Side-chain replacements in a minibinder against a peptidase M15C domain

The starting design was a 65-residue minibinder with two helices laid against its target, a peptidase M15C domain-containing protein. All structures and binding effects described here were computed, and none has been tested experimentally.

Target sequence: MSLNREQAAFLQHVAELIRKAPEYGLLLTAGELYRTPEQQALHIKNGRSKTMNSRHLDRMAVDLNFFEIGPDHSLKLVYDGDGVRRLGAFWESLDPANRWGGNWSSFKDTPHFERGKSPGSPSAVA

Starting design: SEKEEKLSELIERFQDWLARQADNIEYLIEAFKDNDDFVSIMEGYIEYFRKKSEQFKEELEELLQ

Predicted starting complex, target first:
């Protein structure tokens, strides 16, 4: 699958994620969707990152904020809990290439939803 | 070594996470500063930041023991 077709699939799955969230008691707002090469270079210069290899650079990742809605319609910002975990599992159920940061083996990142490289894709080569 | 690779990965993930927080905090403040729930929302973010910092410390300690 070409990169543009993968980006289109990613965006459709983000739409499904957005529609699913209220079923788990969550409202969403977006954090970072796309990071420009200039922004990534600034992070590297400031010692905040060592690489230009981020799924946000490819428009293949999104960071989300999650709000629980109380009985009085009040909002509470959360980044963990049953609703968030269910949403992460739902994301990964949509496609084998979808990865939720909350399931990373190291330094879990619950706001982060991405589409990784499909099996058999060419390696990133110099 | 495998340990050095895991340590490098952990540090890169933490640094990348930190870089994303400045923009998100700015967004949350601007979007919700006039919302009645603003203090509660920022408390949720502060608790999140604290938990992430603690997770990083715990994972570092595990790798370096």
């Amino acid at each position: 699958m070409s990169l543009n077709r993968e980006q289109a699939a990613f965006l459709q799955h983000v739409a499904e994620l957005i529609r699913k969230a209220p079923e788990y008691g969550l409202l969403l707002t977006a954090g970072e969707l796309y990071r420009t090469p200039e922004q990534q270079a600034l992070h590297i210069k400031n010692g905040r990152s060592k690489t230009m290899n981020s799924r946000h650079l490819d428009r293949m990742a999104v960071d989300l904020n999650f709000f629980e809605i109380g009985p009085d319609h009040s909002l509470k910002l959360v980044y963990d809990g049953d609703g968030v975990r269910r949403l992460g599992a739902f994301w990964e159920s949509l496609d084998p290439a979808n990865r939720w940061g909350g399931n990373w083996s190291s330094f879990k990142d619950t706001p982060h939803f991405e589409r990784g490289k499909s099996p058999g894709s060419p390696s990133a080569v110099a | 070594s495998e340990k050095e690779e895991k340590l490098s990965e952990l540090i890169e993930r933490f640094q990348d996470w930190l870089a994303r927080q400045a923009d998100n905090i700015e967004y949350l403040i601007e979007a919700f500063k006039d919302n009645d729930d603003f203090v509660s929302i920022m408390e949720g973010y502060i608790e999140y930041f604290r938990k992430k910092s603690e997770q990083f410390k715990e994972e570092l300690e595990e790798l370096l023991q």

The binder's first helix placed R20 in salt bridges with target D63 and D109, and Y27 against target T29. Around the connecting loop, binder F32 and I41 covered target F67. The second helix ran back past target Y79 and P111, and side chains from both helices gathered around target F107. Each step modified the template, meaning the best design up to that point.

The first step was Y27→N, replacing a tyrosine that lay against target T29 and hydrogen-bonded to it. The variant was predicted to bind the target worse. The asparagine only grazed target G31 and E32, and binder N24 lost its hydrogen bonds to target N65 and Y79. The small amide apparently lacked the reach to stand in for the ring.

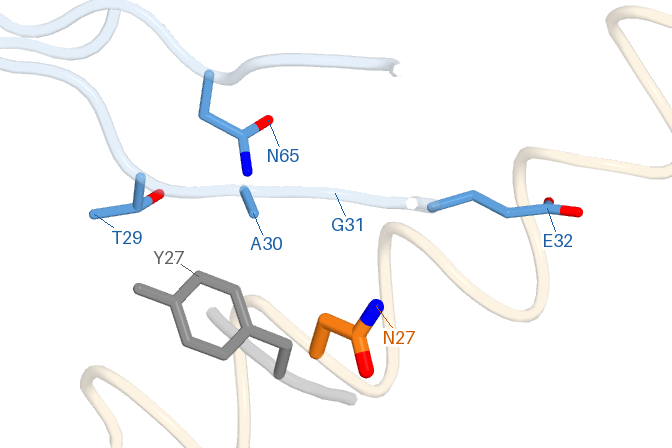
Y27→N near target T29, G31 and E32, with the old side chain gray, the new one orange and target residues blue. Here and below, any dashes link polar atoms that lie close in one sampled model; only those that persist from model to model count as bonds in the text.

Next came Q15→R + E59→N. Q15 had touched target R48 and bonded to the backbone of G47, while E59 had hydrogen-bonded to target S106 and the backbone of F107. On this prediction, the pair would make binding much weaker. R15 found no stable partner, and N59 kept only the bond to target F107. Both sites lost contacts, so the blame could not be assigned to either alone.

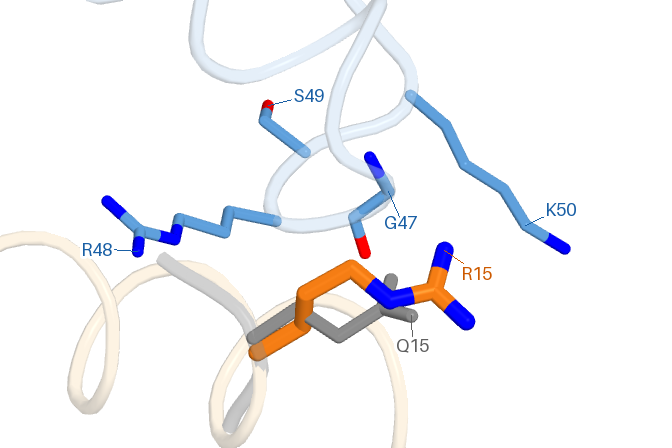
Q15→R beside target G47, R48, S49 and K50.

G44→S added a side chain where the second helix had only brushed target L77. The variant looked like a better binder than the template in the model. Serine rested against L77 and hydrogen-bonded to its backbone, which seemingly outweighed some losses nearby, including the contacts of binder L28 and Y45 with the same leucine. S44 was carried forward.

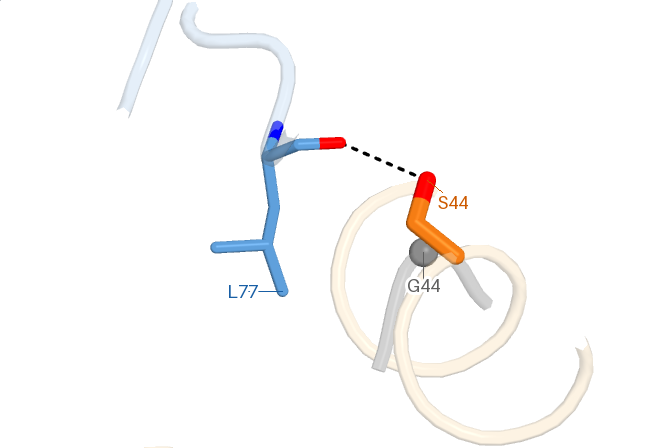
G44→S beside target L77.

F49→Y altered a second-helix residue that had no lasting contact with the target. The variant behaved computationally as a severely compromised binder. It could not be placed reliably on the target, leaving no contacts to interpret. One possibility is that the added hydroxyl disturbed the binder's own packing.

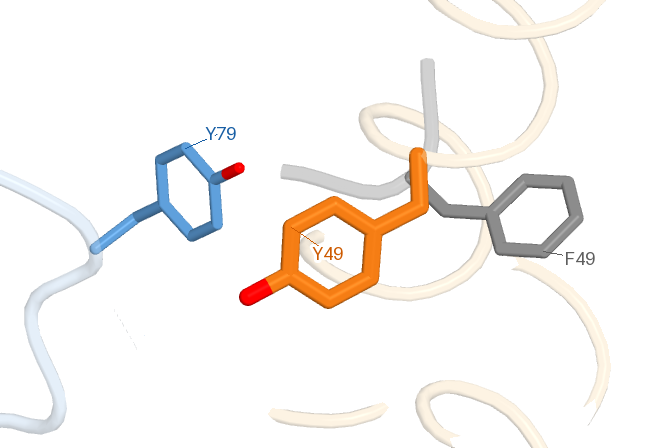
F49→Y with target Y79.

In R20→M + D23→Y, both on the first helix, the arginine had lain against target E32 and D63 and paired with D63 and D109, whereas the aspartate had no consistent partner. The combination was predicted to be strongly unfavorable for binding. No trustworthy bound arrangement emerged. Removing a positive charge from an acidic pocket is a plausible cause, although the bulky tyrosine may have contributed.

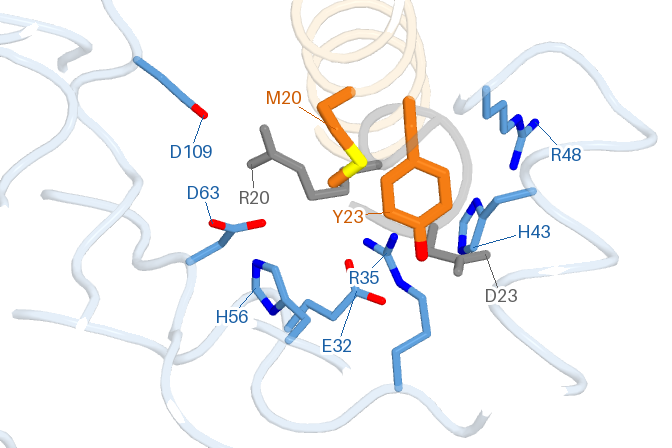
R20→M + D23→Y among target E32, R35, H56, D63 and D109.

K52→Q replaced a second-helix lysine that leaned on target F107 and hydrogen-bonded to the backbone of K108. Essentially no effect on affinity was expected. Glutamine preserved both interactions, which suggested that they did not require a charge. Binder Y48 and Q55 gained hydrogen bonds to target D109 and K108, respectively, without evident benefit, and the template kept its lysine.

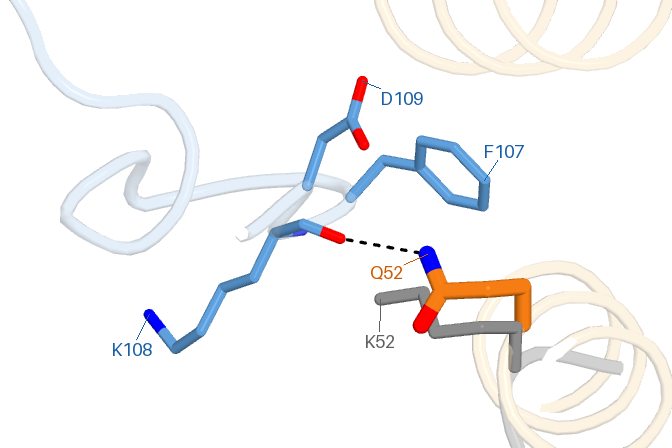
K52→Q beside target F107, K108 and D109.

One turn along, Q55→W replaced a glutamine that rested on target F107. This variant was predicted to bind less well. The tryptophan spread across target S106, F107 and K108, but binder F56 lost its contact with F107 and binder E59 its bond to that residue's backbone. The large ring may have gained its surface by crowding out its neighbors.

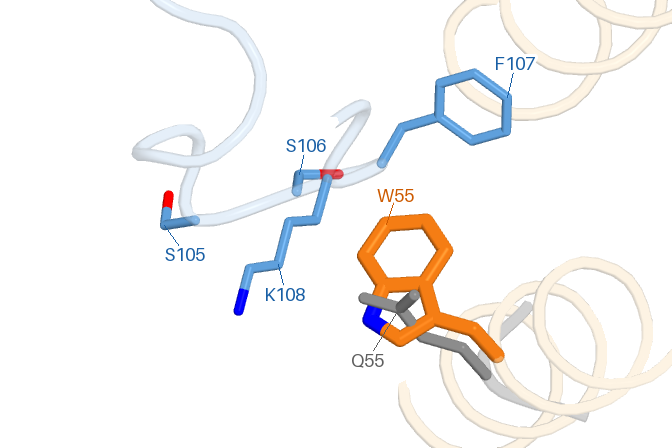
Q55→W alongside target S105 through K108.

E59→M exchanged a glutamate that, in this template, touched target S106 and bonded to the backbone of F107. By the prediction, binding would be about the same. Methionine lay against both residues without the hydrogen bond, while binder L10 and F56 lost touch with target F107. The new nonpolar contact perhaps offset those losses, and the replacement was not kept.

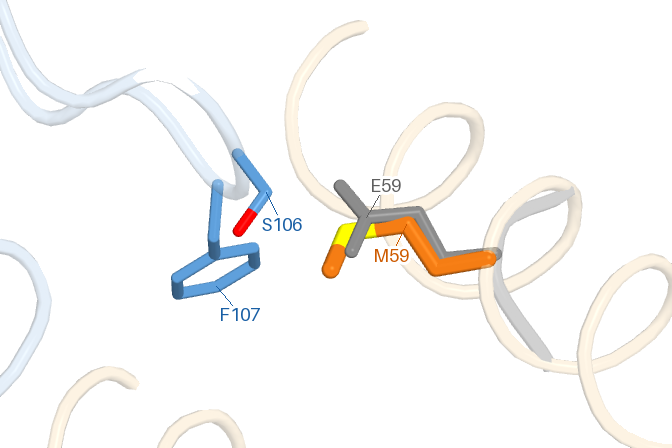
E59→M near target S106 and F107, with the old binder laid onto the new pose.

In the binder's loop, D37→Y replaced an aspartate that sat against target S74 and hydrogen-bonded to the backbone of L75. The modeled variant looked like a worse binder than the template. Tyrosine still touched S74 but made no bond to L75, so the short polar link was probably worth more here than added bulk.

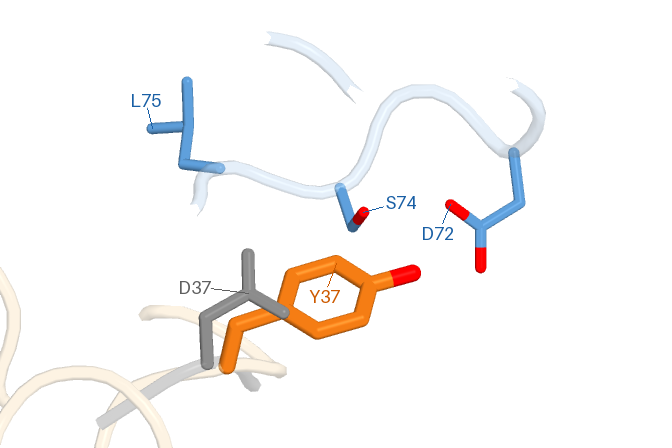
D37→Y near target D72, S74 and L75.

F32→Y added a hydroxyl to the ring that met target F67 near the end of the first helix. In the calculation, the variant behaved as a binder equivalent to the template. The aromatic contact survived, which probably explains the tolerance, although binder N24 lost its bond to target N65. The template retained phenylalanine.

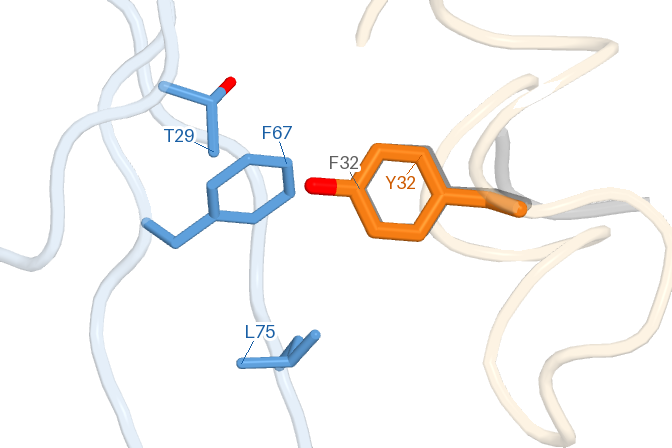
F32→Y with target T29, F67 and L75.

K52→L returned to the lysine that contacted target F107 and the backbone of K108. The replacement was predicted to be unfavorable for binding. Leucine still touched F107, but its side chain could not donate a hydrogen bond to K108, and new bonds from binder Y48 and Q55 did not compensate. Set beside the glutamine result, this suggested that position 52 needed a donor at its tip.

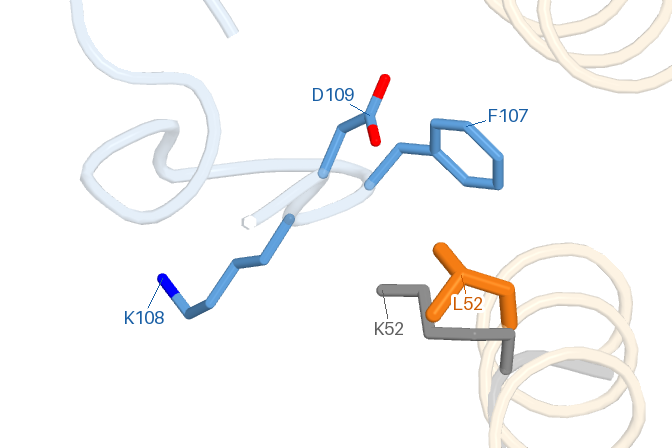
K52→L beside target F107, K108 and D109.

F32→L + Y48→F changed the ring facing target F67 and the second-helix ring lying on target Y79 and P111. The expected effect on affinity was detrimental. Both new residues kept the same partners, so the contacts did not explain the decline. Either the loss of aromatic character at 32 or the missing hydroxyl at 48 could have mattered.

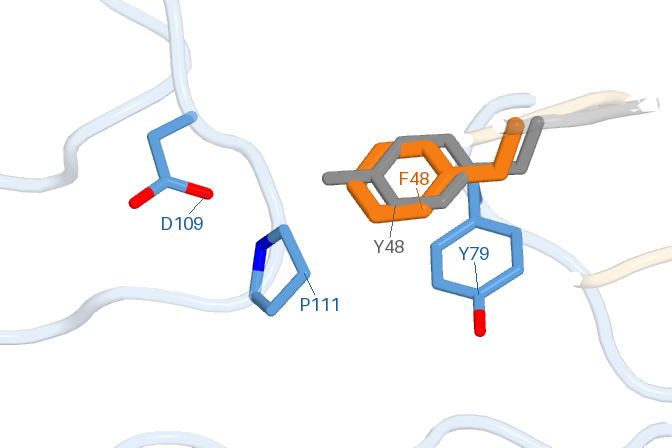
Y48→F near target Y79, D109 and P111.

Y48→A cut the tyrosine on target Y79 and P111 back to a methyl group. The variant was expected to bind the target worse. Alanine touched Y79 but no longer reached P111, and the binder shifted on the target. The ring apparently helped to seat the second helix.

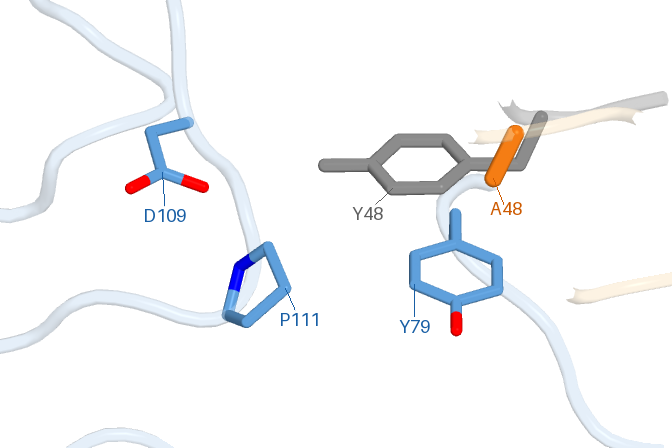
Y48→A near target Y79, D109 and P111.

R13→K + I41→L involved both helices. R13 had lain against target W104 and F107 and bonded to the backbone of S106, while I41 had covered target F67 and L77. On this prediction, the pair would weaken binding. K13 lost target W104 but held its other partners, and L41 kept its own and added target K76. The cost could have come from the lost tryptophan contact or from leucine's different branching.

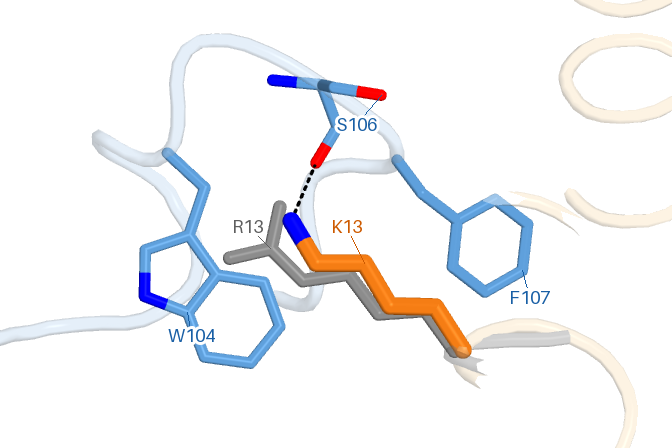
R13→K near target W104, S106 and F107, with the old binder laid onto the new pose.

R13→K + I25→V replaced the same arginine, with its contacts to target W104, S106 and F107, along with a first-helix isoleucine that had no regular target partner. The variant looked like a better binder than the template in the model. This time K13 kept all the arginine's partners. Target D109 gained a hydrogen bond from binder Y48 and a salt bridge from binder K52, while binder R20 left target E32. V25 stayed off the interface and may have adjusted how the helices packed, but neither replacement was tried alone. Both joined S44 in the template.

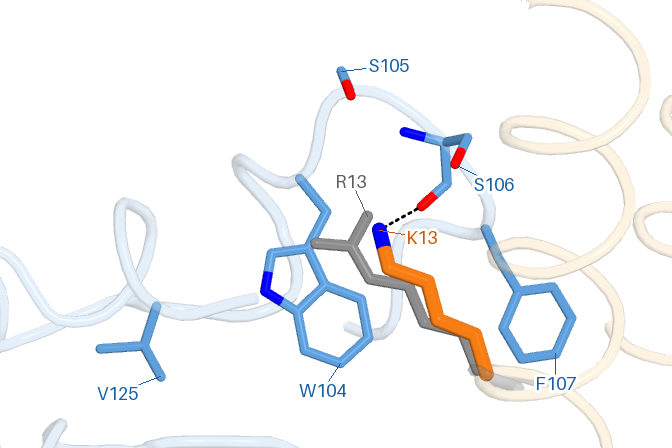
R13→K with target W104, S105, S106 and F107.

K13→E + Y48→N reversed the charge beside target W104, S106 and F107 and shortened the residue that met target Y79, P111 and D109. The variant behaved computationally as a compromised binder. E13 retained only target F107, and N48 only target Y79. Each site had given up both packing and hydrogen bonding, so either could have been responsible.

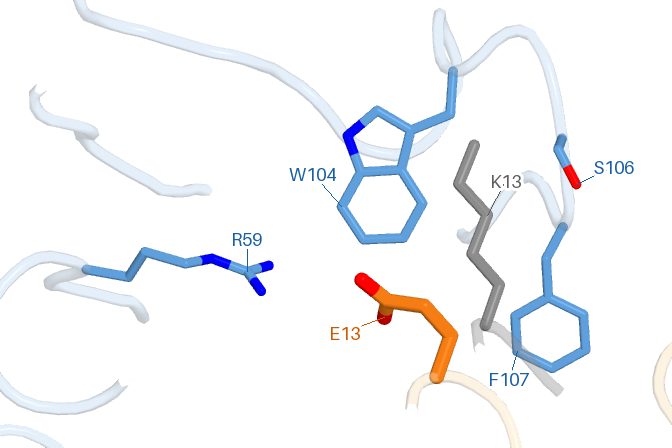
K13→E with target R59, W104, S106 and F107.

A31→L enlarged a first-helix residue that made no persistent target contact. It was predicted to be unfavorable for binding. Leucine found no partner either, and the interface offered no explanation. There may simply have been too little room for it within the binder.

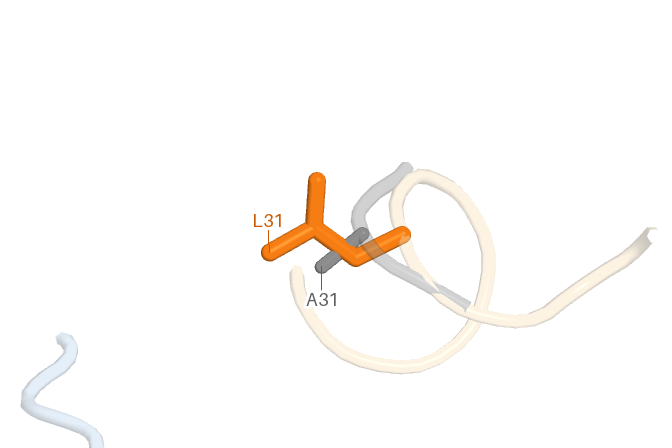
A31→L, with no target residue close enough to be drawn.

K52→Q was then tried on the template carrying K13 and V25, where K52 formed a salt bridge with target D109 as well as contacting F107 and the backbone of K108. The expected effect on affinity was beneficial. Glutamine kept the latter contacts and engaged D109 through a hydrogen bond. Binder Q55 also bonded to the backbone of target K108, although binder L10 lost target F107 and binder N24 its bond to target N65. In the earlier, neutral step, Q52 had made no bond to D109, so its benefit probably depended on the surrounding geometry. The replacement was kept.

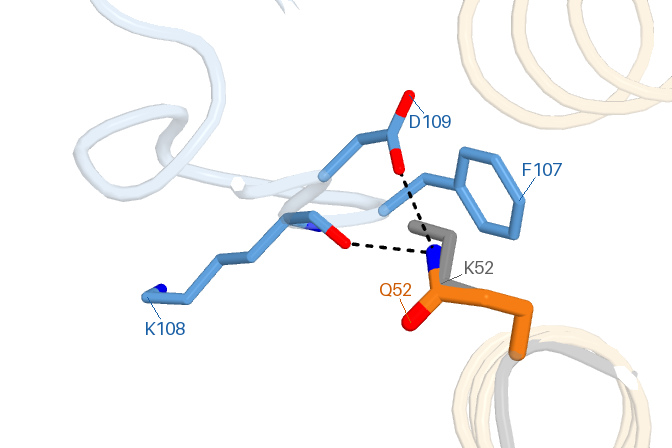
K52→Q near target F107, K108 and D109, with the old binder laid onto the new pose.

The best design overall thus carried R13→K + I25→V + G44→S + K52→Q. It was predicted to bind far better than the starting design, and its interface was modeled with confidence.

Final design: SEKEEKLSELIEKFQDWLARQADNVEYLIEAFKDNDDFVSIMESYIEYFRKQSEQFKEELEELLQ

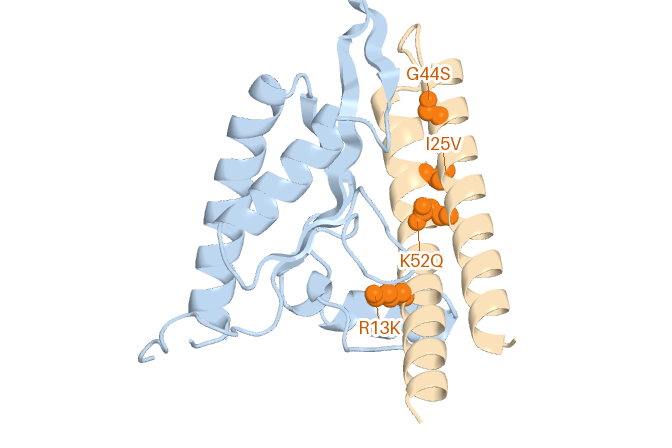
The final complex, with the target pale blue, the binder pale orange and the side chains that differ from the start as orange spheres.

Taken together, the predictions favored a binder that enclosed target F107, here with K13, F14, W17, Q52, Q55 and F56, while hydrogen-bonding to the backbone of that target loop. Binder position 13 suited a long, positive side chain that reached target W104, and position 52 a hydrogen-bond donor, with glutamine preferred once it could also reach target D109. Binder R20 supplied a positive charge for target D63 and D109 and appeared worth preserving, though it was never replaced alone.

Elsewhere on the binder, the models favored tyrosines at 27 and 48, an aromatic ring at 32 and isoleucine at 41 over target F67, and short polar residues at 37 and 44 to bond with the backbone of target L75 and L77. They argued against shrinking those tyrosines, putting large aromatics at 37 or 55, or trading the donor at 52 for leucine. They also disfavored extra bulk at 31 and a hydroxyl at 49, even though neither original residue made a lasting contact with the target.